Student: The target is a protein often found in actinomycetes, clustered with signal peptidase and/or RNaseHII. Its sequence is: MSAEDLEQYETEMELQLYREYRDIVGQFSFVVETERRFYLCNAVDLQVRNPEGDMYFELRMSDAWVWDMYRPARFVKNVRVVTFKDVNVEELDKPDLRLPEDPQF

The starting design, an 88-residue minibinder, is: ETLIERAREGGVEYRIVRPDENADDGSTITEYIVIRKDPNSDTFIVVIYFYQNDPAGDTTDIMIVNFSVSEKEAEDYLRILEKFFGNQ

Where does it sit?

Tutor: Binder strand 4 pairs with the target strand running from Asn78 to Thr83. The site also includes the target's Thr34 to Arg37 loop, its loop around Tyr70, and the helix bearing Leu6 and Tyr9. Nothing here is measured; all structures and effects on binding are a model's predictions.

Student: The first trial is M63P/F84L. Binder Met63, on strand 4, rests against target Thr34, Arg36, Val81 and Thr83; binder Phe84, on helix 2, meets target Met1, Leu6 and Tyr9. Is this likely to harm binding?

Tutor: Yes, likely very harmful, so the start remains the incumbent, our best design so far. No reliable pose emerges. Proline may distort the strand, and leucine offers less surface than phenylalanine.

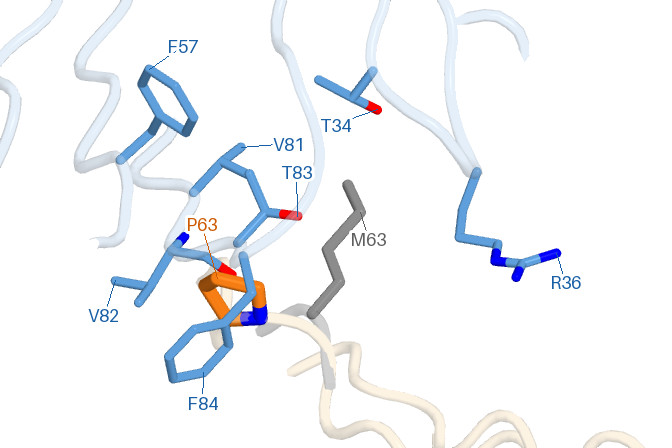
M63P is shown near target Thr34, Arg36, Val81 and Thr83, with the old side chain gray, the new orange and target residues blue. Each close-up shows one of several predicted models, with close polar atoms joined by dashes; a bond that most other predictions lack is treated as absent in the text.

Student: In R18K/D61S, binder Arg18 on strand 1 starts with a salt bridge to target Glu10 and a hydrogen bond to Tyr70, while Asp61 on strand 4 touches target Lys85. Does the variant bind less or more avidly than the incumbent?

Tutor: Far less avidly, by prediction. Lys18 has no stable partner, Ser61 only grazes the target, and binder Gln52, Phe67 and Glu73 each lose a contact. Lysine may lack the reach of arginine's guanidinium group.

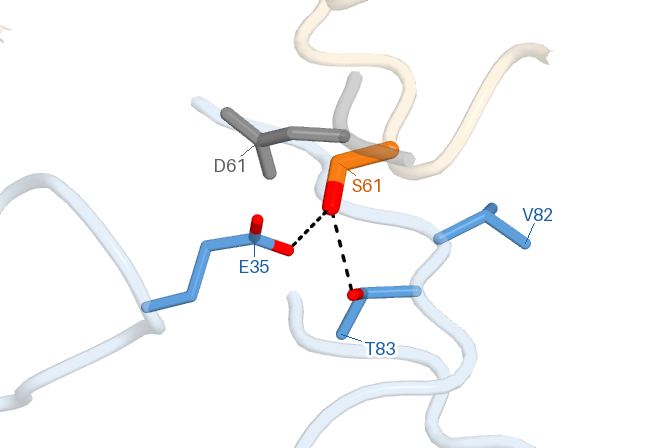
D61S is shown with target Glu35, Val82 and Thr83.

Student: M63L/F67D changes Met63 again, plus strand 4's Phe67, which lies against target Arg71 and Val76. Better binder or worse?

Tutor: A much worse one in the model, which cannot place it with confidence. Putting a charge where a ring was packed is probably costly, though Leu63 may contribute.

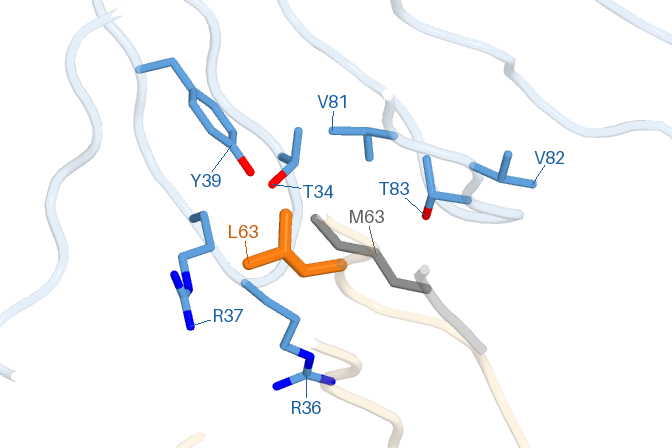
M63L is shown with target Thr34, Arg36, Val81 and Thr83.

Student: Suppose someone swaps in M63H/F84L, changing the methionine over target Val81 and the phenylalanine against the target helix. Would that be an upgrade?

Tutor: No, a large predicted downgrade, with no dependable pose. Histidine's rigid, polar ring may fit poorly where methionine can flex, but its effect is inseparable from Leu84's.

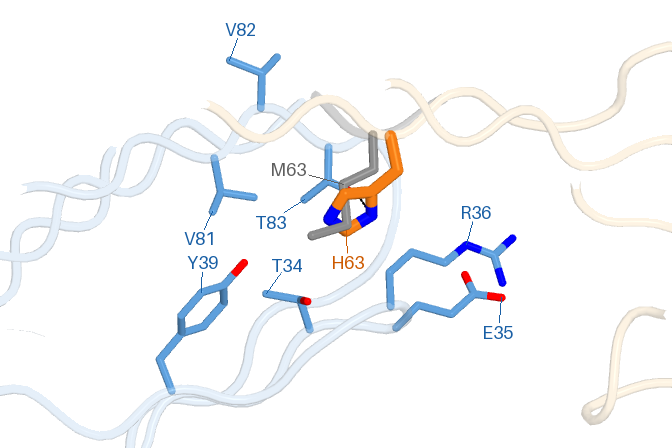
M63H is shown with target Thr34, Glu35, Arg36 and Val81.

Student: I48L/F84D alters Ile48 on strand 3, which brushes target Arg37, and that same helix-facing phenylalanine. Is harm likely?

Tutor: Yes, severe harm is predicted. The binder sits differently, and neither new residue keeps a steady contact. Aspartate presumably cannot replace a ring against target Leu6 and Tyr9.

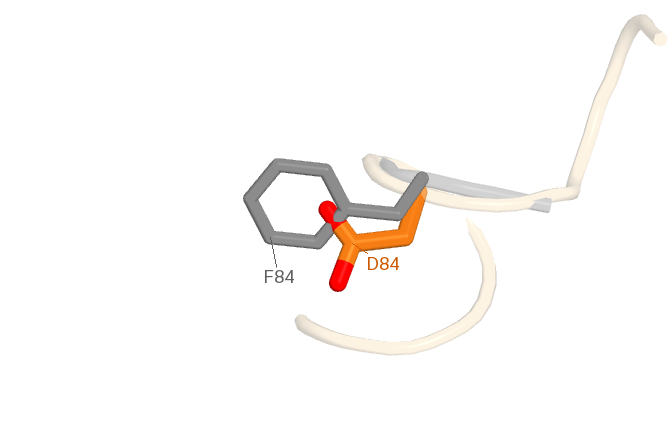
F84D is shown with no target residue near enough to draw.

Student: Next is E31D/I64V. Glu31 on strand 2 just reaches target Arg37, and Ile64 on strand 4 shares a backbone hydrogen bond with target Val82. Less avid or more?

Tutor: Much less avid, the model says, and the pose is uncertain. Each side chain loses just one carbon, and valine can make the same backbone bond, so the contacts do not readily explain this.

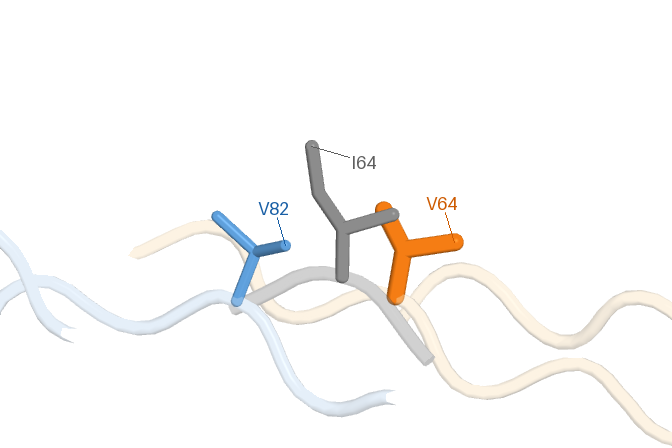
I64V is shown with target Val82.

Student: N66W/V69E falls on strand 4, where Asn66 pairs with the backbone of target Arg80 and Val69 has no lasting contact. Does it make a better or worse binder?

Tutor: A far worse one, as computed, without a trustworthy pose. Bulky tryptophan might crowd the paired strands, or glutamate might unsettle the binder itself.

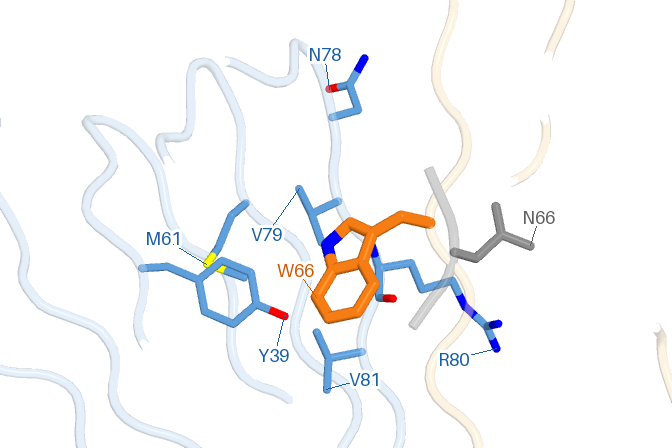
N66W is shown with target Asn78, Val79, Arg80 and Val81.

Student: Suppose we take I62L/V65I, also on strand 4. Ile62 skims target Val82, Thr83 and Phe84, and Val65 rests on target Val81. An upgrade?

Tutor: Yes, a predicted upgrade, and the new incumbent. Leu62 hydrogen-bonds through its backbone to target Thr83 and the backbone of target Phe84, and leans on Lys85. Ile65 reaches target Arg37 as well as Val81. Binder Ile16 now meets target Tyr70, and Asp61 shifts from target Lys85 to Phe84, although binder Asp20 and Gln52 lose their bonds to target Arg36. Longer strand pairing plausibly explains the gain, but neither mutation is tested alone.

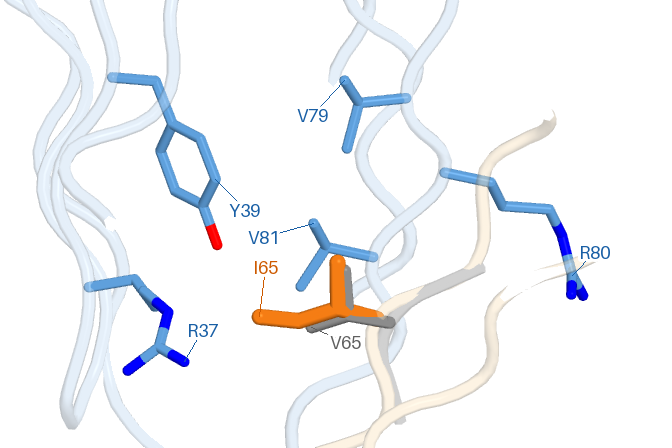
V65I is shown with target Arg37, Tyr39 and Val81.

Student: L62I/F84L changes that leucine beside target Thr83 to Lys85, and binder Phe84 against target Met1, Leu6 and Tyr9. Is it likely to hurt?

Tutor: Yes, likely a great deal. The pose changes, with Ile62 bonding to the backbone of target Val82 and Leu84 finding no steady partner. The aromatic ring may help hold helix 2 in place.

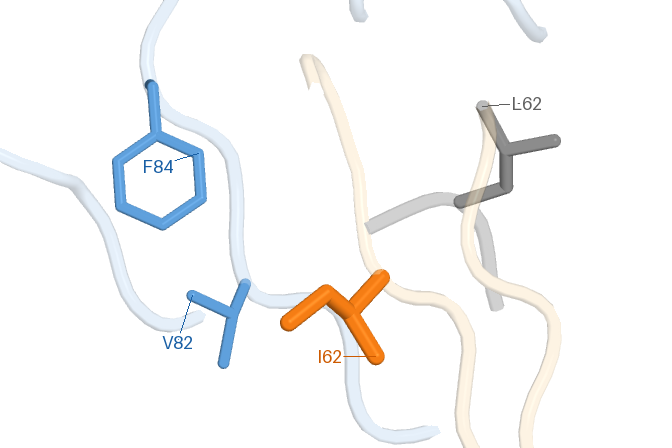
L62I is shown with target Val82 and Phe84.

Student: K83F/F84S replaces that ring and its helix 2 neighbor Lys83, which touches target Met1. Does this bind less or more avidly than the incumbent?

Tutor: Far less avidly in the prediction, with no convincing placement. Adjacent helix positions point different ways, so a ring at 83 probably cannot stand in for one at 84.

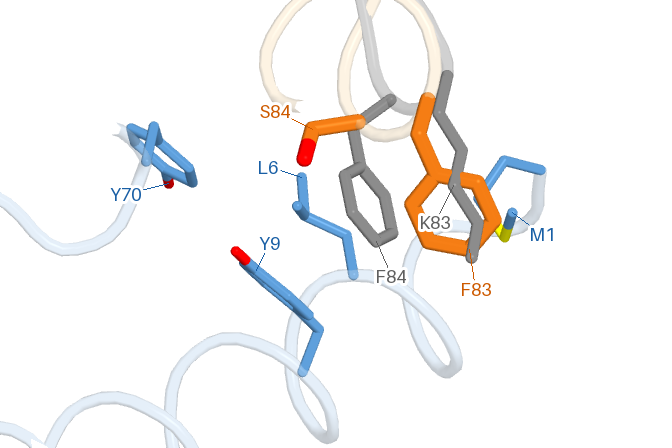
K83F/F84S is shown with target Met1, Leu6, Tyr9 and Tyr70.

Student: In N22D/D61E, loop residue Asn22 begins in faint contact with target Glu35, and Asp61 lies against target Phe84. Better or worse?

Tutor: Much worse, the model predicts, and no pose is secure. Asp22 may repel target Glu35, while Glu61 keeps a charge beside an aromatic ring.

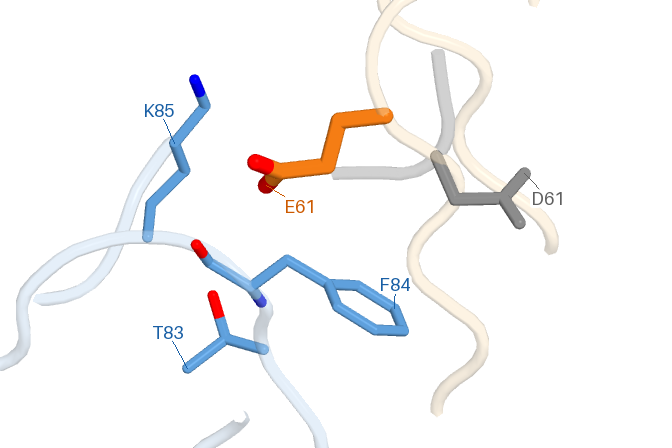
D61E is shown with target Thr83, Phe84 and Lys85.

Student: Suppose someone makes D61L/I65V, replacing the aspartate against target Phe84 and the isoleucine against target Arg37 and Val81. Would that upgrade binding?

Tutor: Yes, a computed upgrade, and it becomes the incumbent. Leu61 lies against target Phe84, while Val65 keeps only target Val81. Binder Asp20 regains its salt bridge to target Arg36, and Phe67 adds target Val79. Leucine probably suits the target's ring better than a carboxylate does, though the return to valine may also matter.

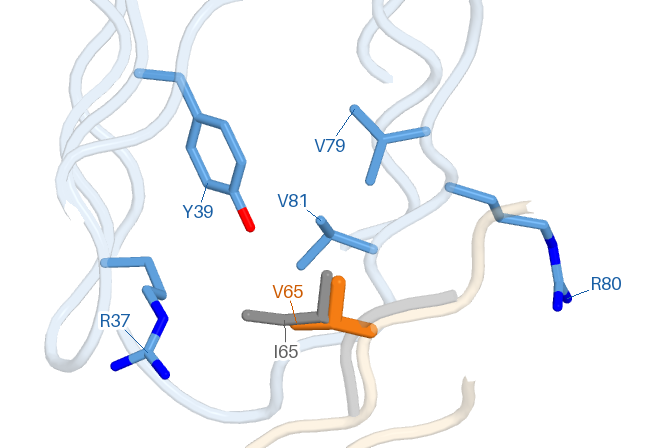
I65V is shown with target Arg37, Val79 and Val81.

Student: I29V/D76A trims Ile29 on strand 2, against target Arg36, and Asp76 on helix 2, against target Pro72. Is that likely harmful?

Tutor: Yes, likely harmful, though less drastically than the earlier losses. Both smaller residues keep their partners, so the contacts give no clear cause; perhaps they cover less surface.

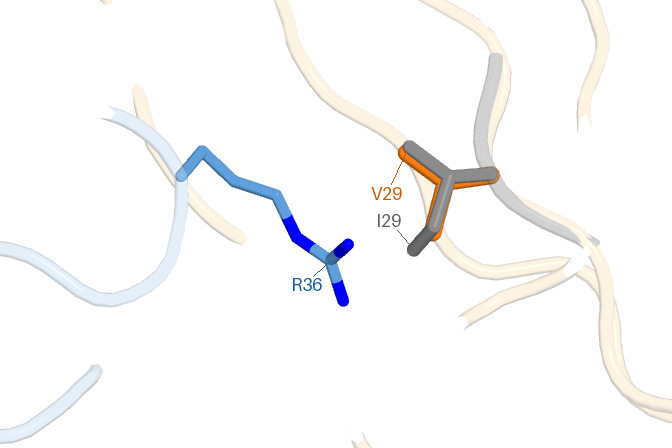
I29V is shown with target Arg36.

Student: With N22D/F50I, Asn22 starts out grazing target Glu35 and Arg36, and strand 3's Phe50 covers target Arg36 and Arg37. Less avid or more?

Tutor: Much less avid, as modelled. Asp22 sits near the like charge of target Glu35, and Ile50 retains only target Arg36. Both repulsion and losing a flat face across the arginines could contribute.

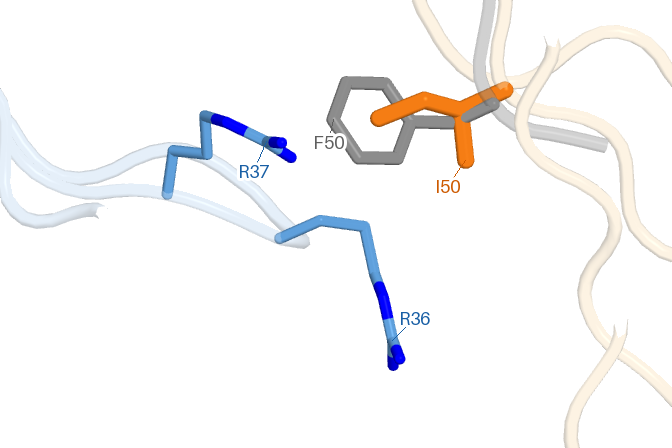
F50I is shown with target Arg36 and Arg37.

Student: N22Q/E31D changes that asparagine and Glu31, which in the incumbent forms a salt bridge with target Arg37. A better binder or a worse one?

Tutor: A far worse one by prediction, with its position unresolved. Aspartate may be too short to reach the arginine, which would fit both E31D trials, but neither isolates it.

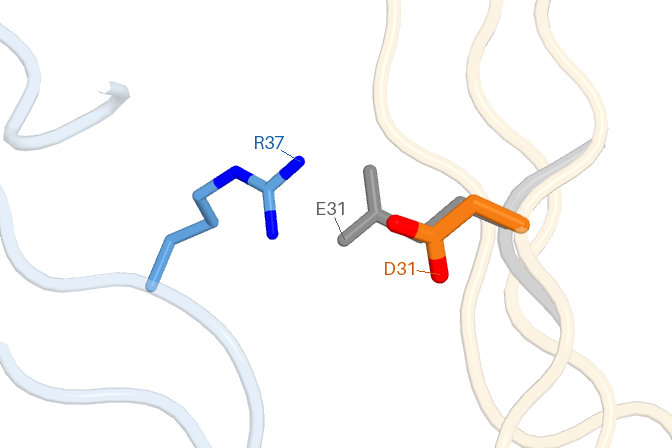
E31D is shown with target Arg37.

Student: Suppose F50Q/M63Q goes in. Both original residues touch target Arg36 and Arg37, and Met63 also meets target Thr34, Val81 and Thr83. An upgrade?

Tutor: No, a steep predicted downgrade. Both glutamines hydrogen-bond to the backbone of target Glu35, and Gln63 also to target Thr34, but neither lies against the arginines. Among other shifts, binder Tyr77 bonds to target Asp68 and Phe67 leaves target Val79. The new bonds probably fail to repay the lost packing and the cost of stripping water from the amides.

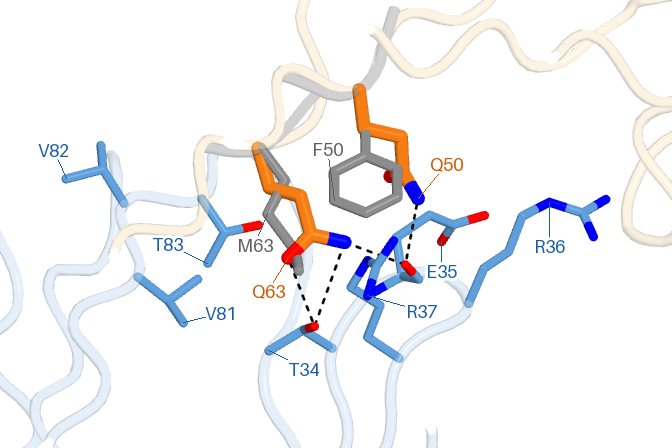
F50Q/M63Q is shown with target Thr34, Glu35, Arg36, Arg37 and Val81.

Student: L62I/M63I changes the leucine paired with target Phe84 and the methionine between the target's Arg36 loop and Val81 strand. Is it likely to harm binding?

Tutor: Yes, likely by a wide margin. Ile62 keeps leucine's contacts, but Ile63 touches target Glu35, Arg36 and Thr83, giving up Thr34, Arg37 and Val81. Binder Ile16, Leu61 and Phe85 also lose contacts, though binder Phe84 gains target Tyr70. Short, branched isoleucine may not reach where methionine does.

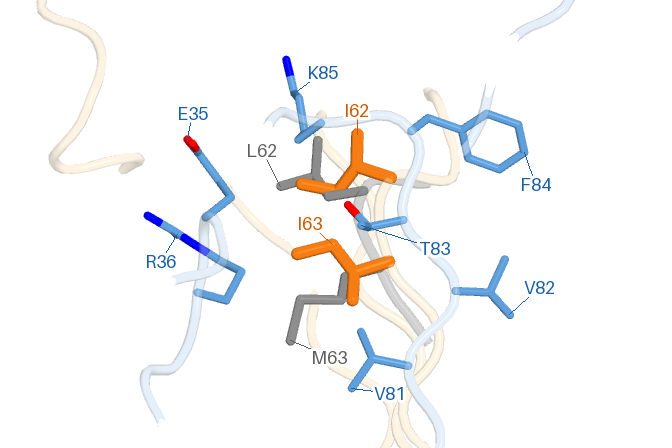
L62I/M63I is shown with target Glu35, Arg36, Val81, Thr83 and Phe84.

Student: Which design ranks best overall?

Tutor: The one carrying D61L/I62L, with Val65 as at the start. It is predicted to bind far better than the starting design, with a confidently modelled interface: ETLIERAREGGVEYRIVRPDENADDGSTITEYIVIRKDPNSDTFIVVIYFYQNDPAGDTTLLMIVNFSVSEKEAEDYLRILEKFFGNQ

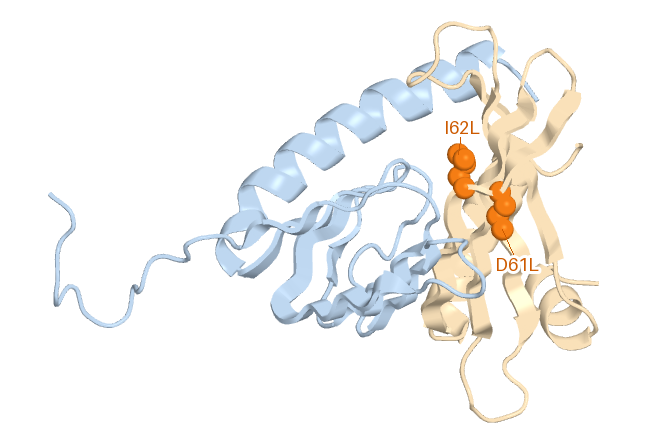
The whole final complex shows the target pale blue, the binder pale orange and side chains differing from the start as orange spheres.

Student: What does this target want from a binder?

Tutor: Mutations come in pairs here, so individual preferences are inferences. The predictions favor a strand whose backbone at 62, 64 and 66 pairs with target Phe84, Val82 and Arg80. Along it they favor leucines at 61 and 62, flexible Met63, compact Val65 and aromatic Phe67. Facing target Arg36 and Arg37, they favor packing from binder Ile29 and Phe50 and salt bridges from Asp20 and Glu31. Over target Leu6, Tyr9 and Tyr70, they favor helix 2's hydrophobic face, including binder Phe84 and Phe85.

They disfavor replacing binder Met63 or Phe84, removing the rings at 50 or 67, shortening Glu31, and adding an acid beside target Glu35.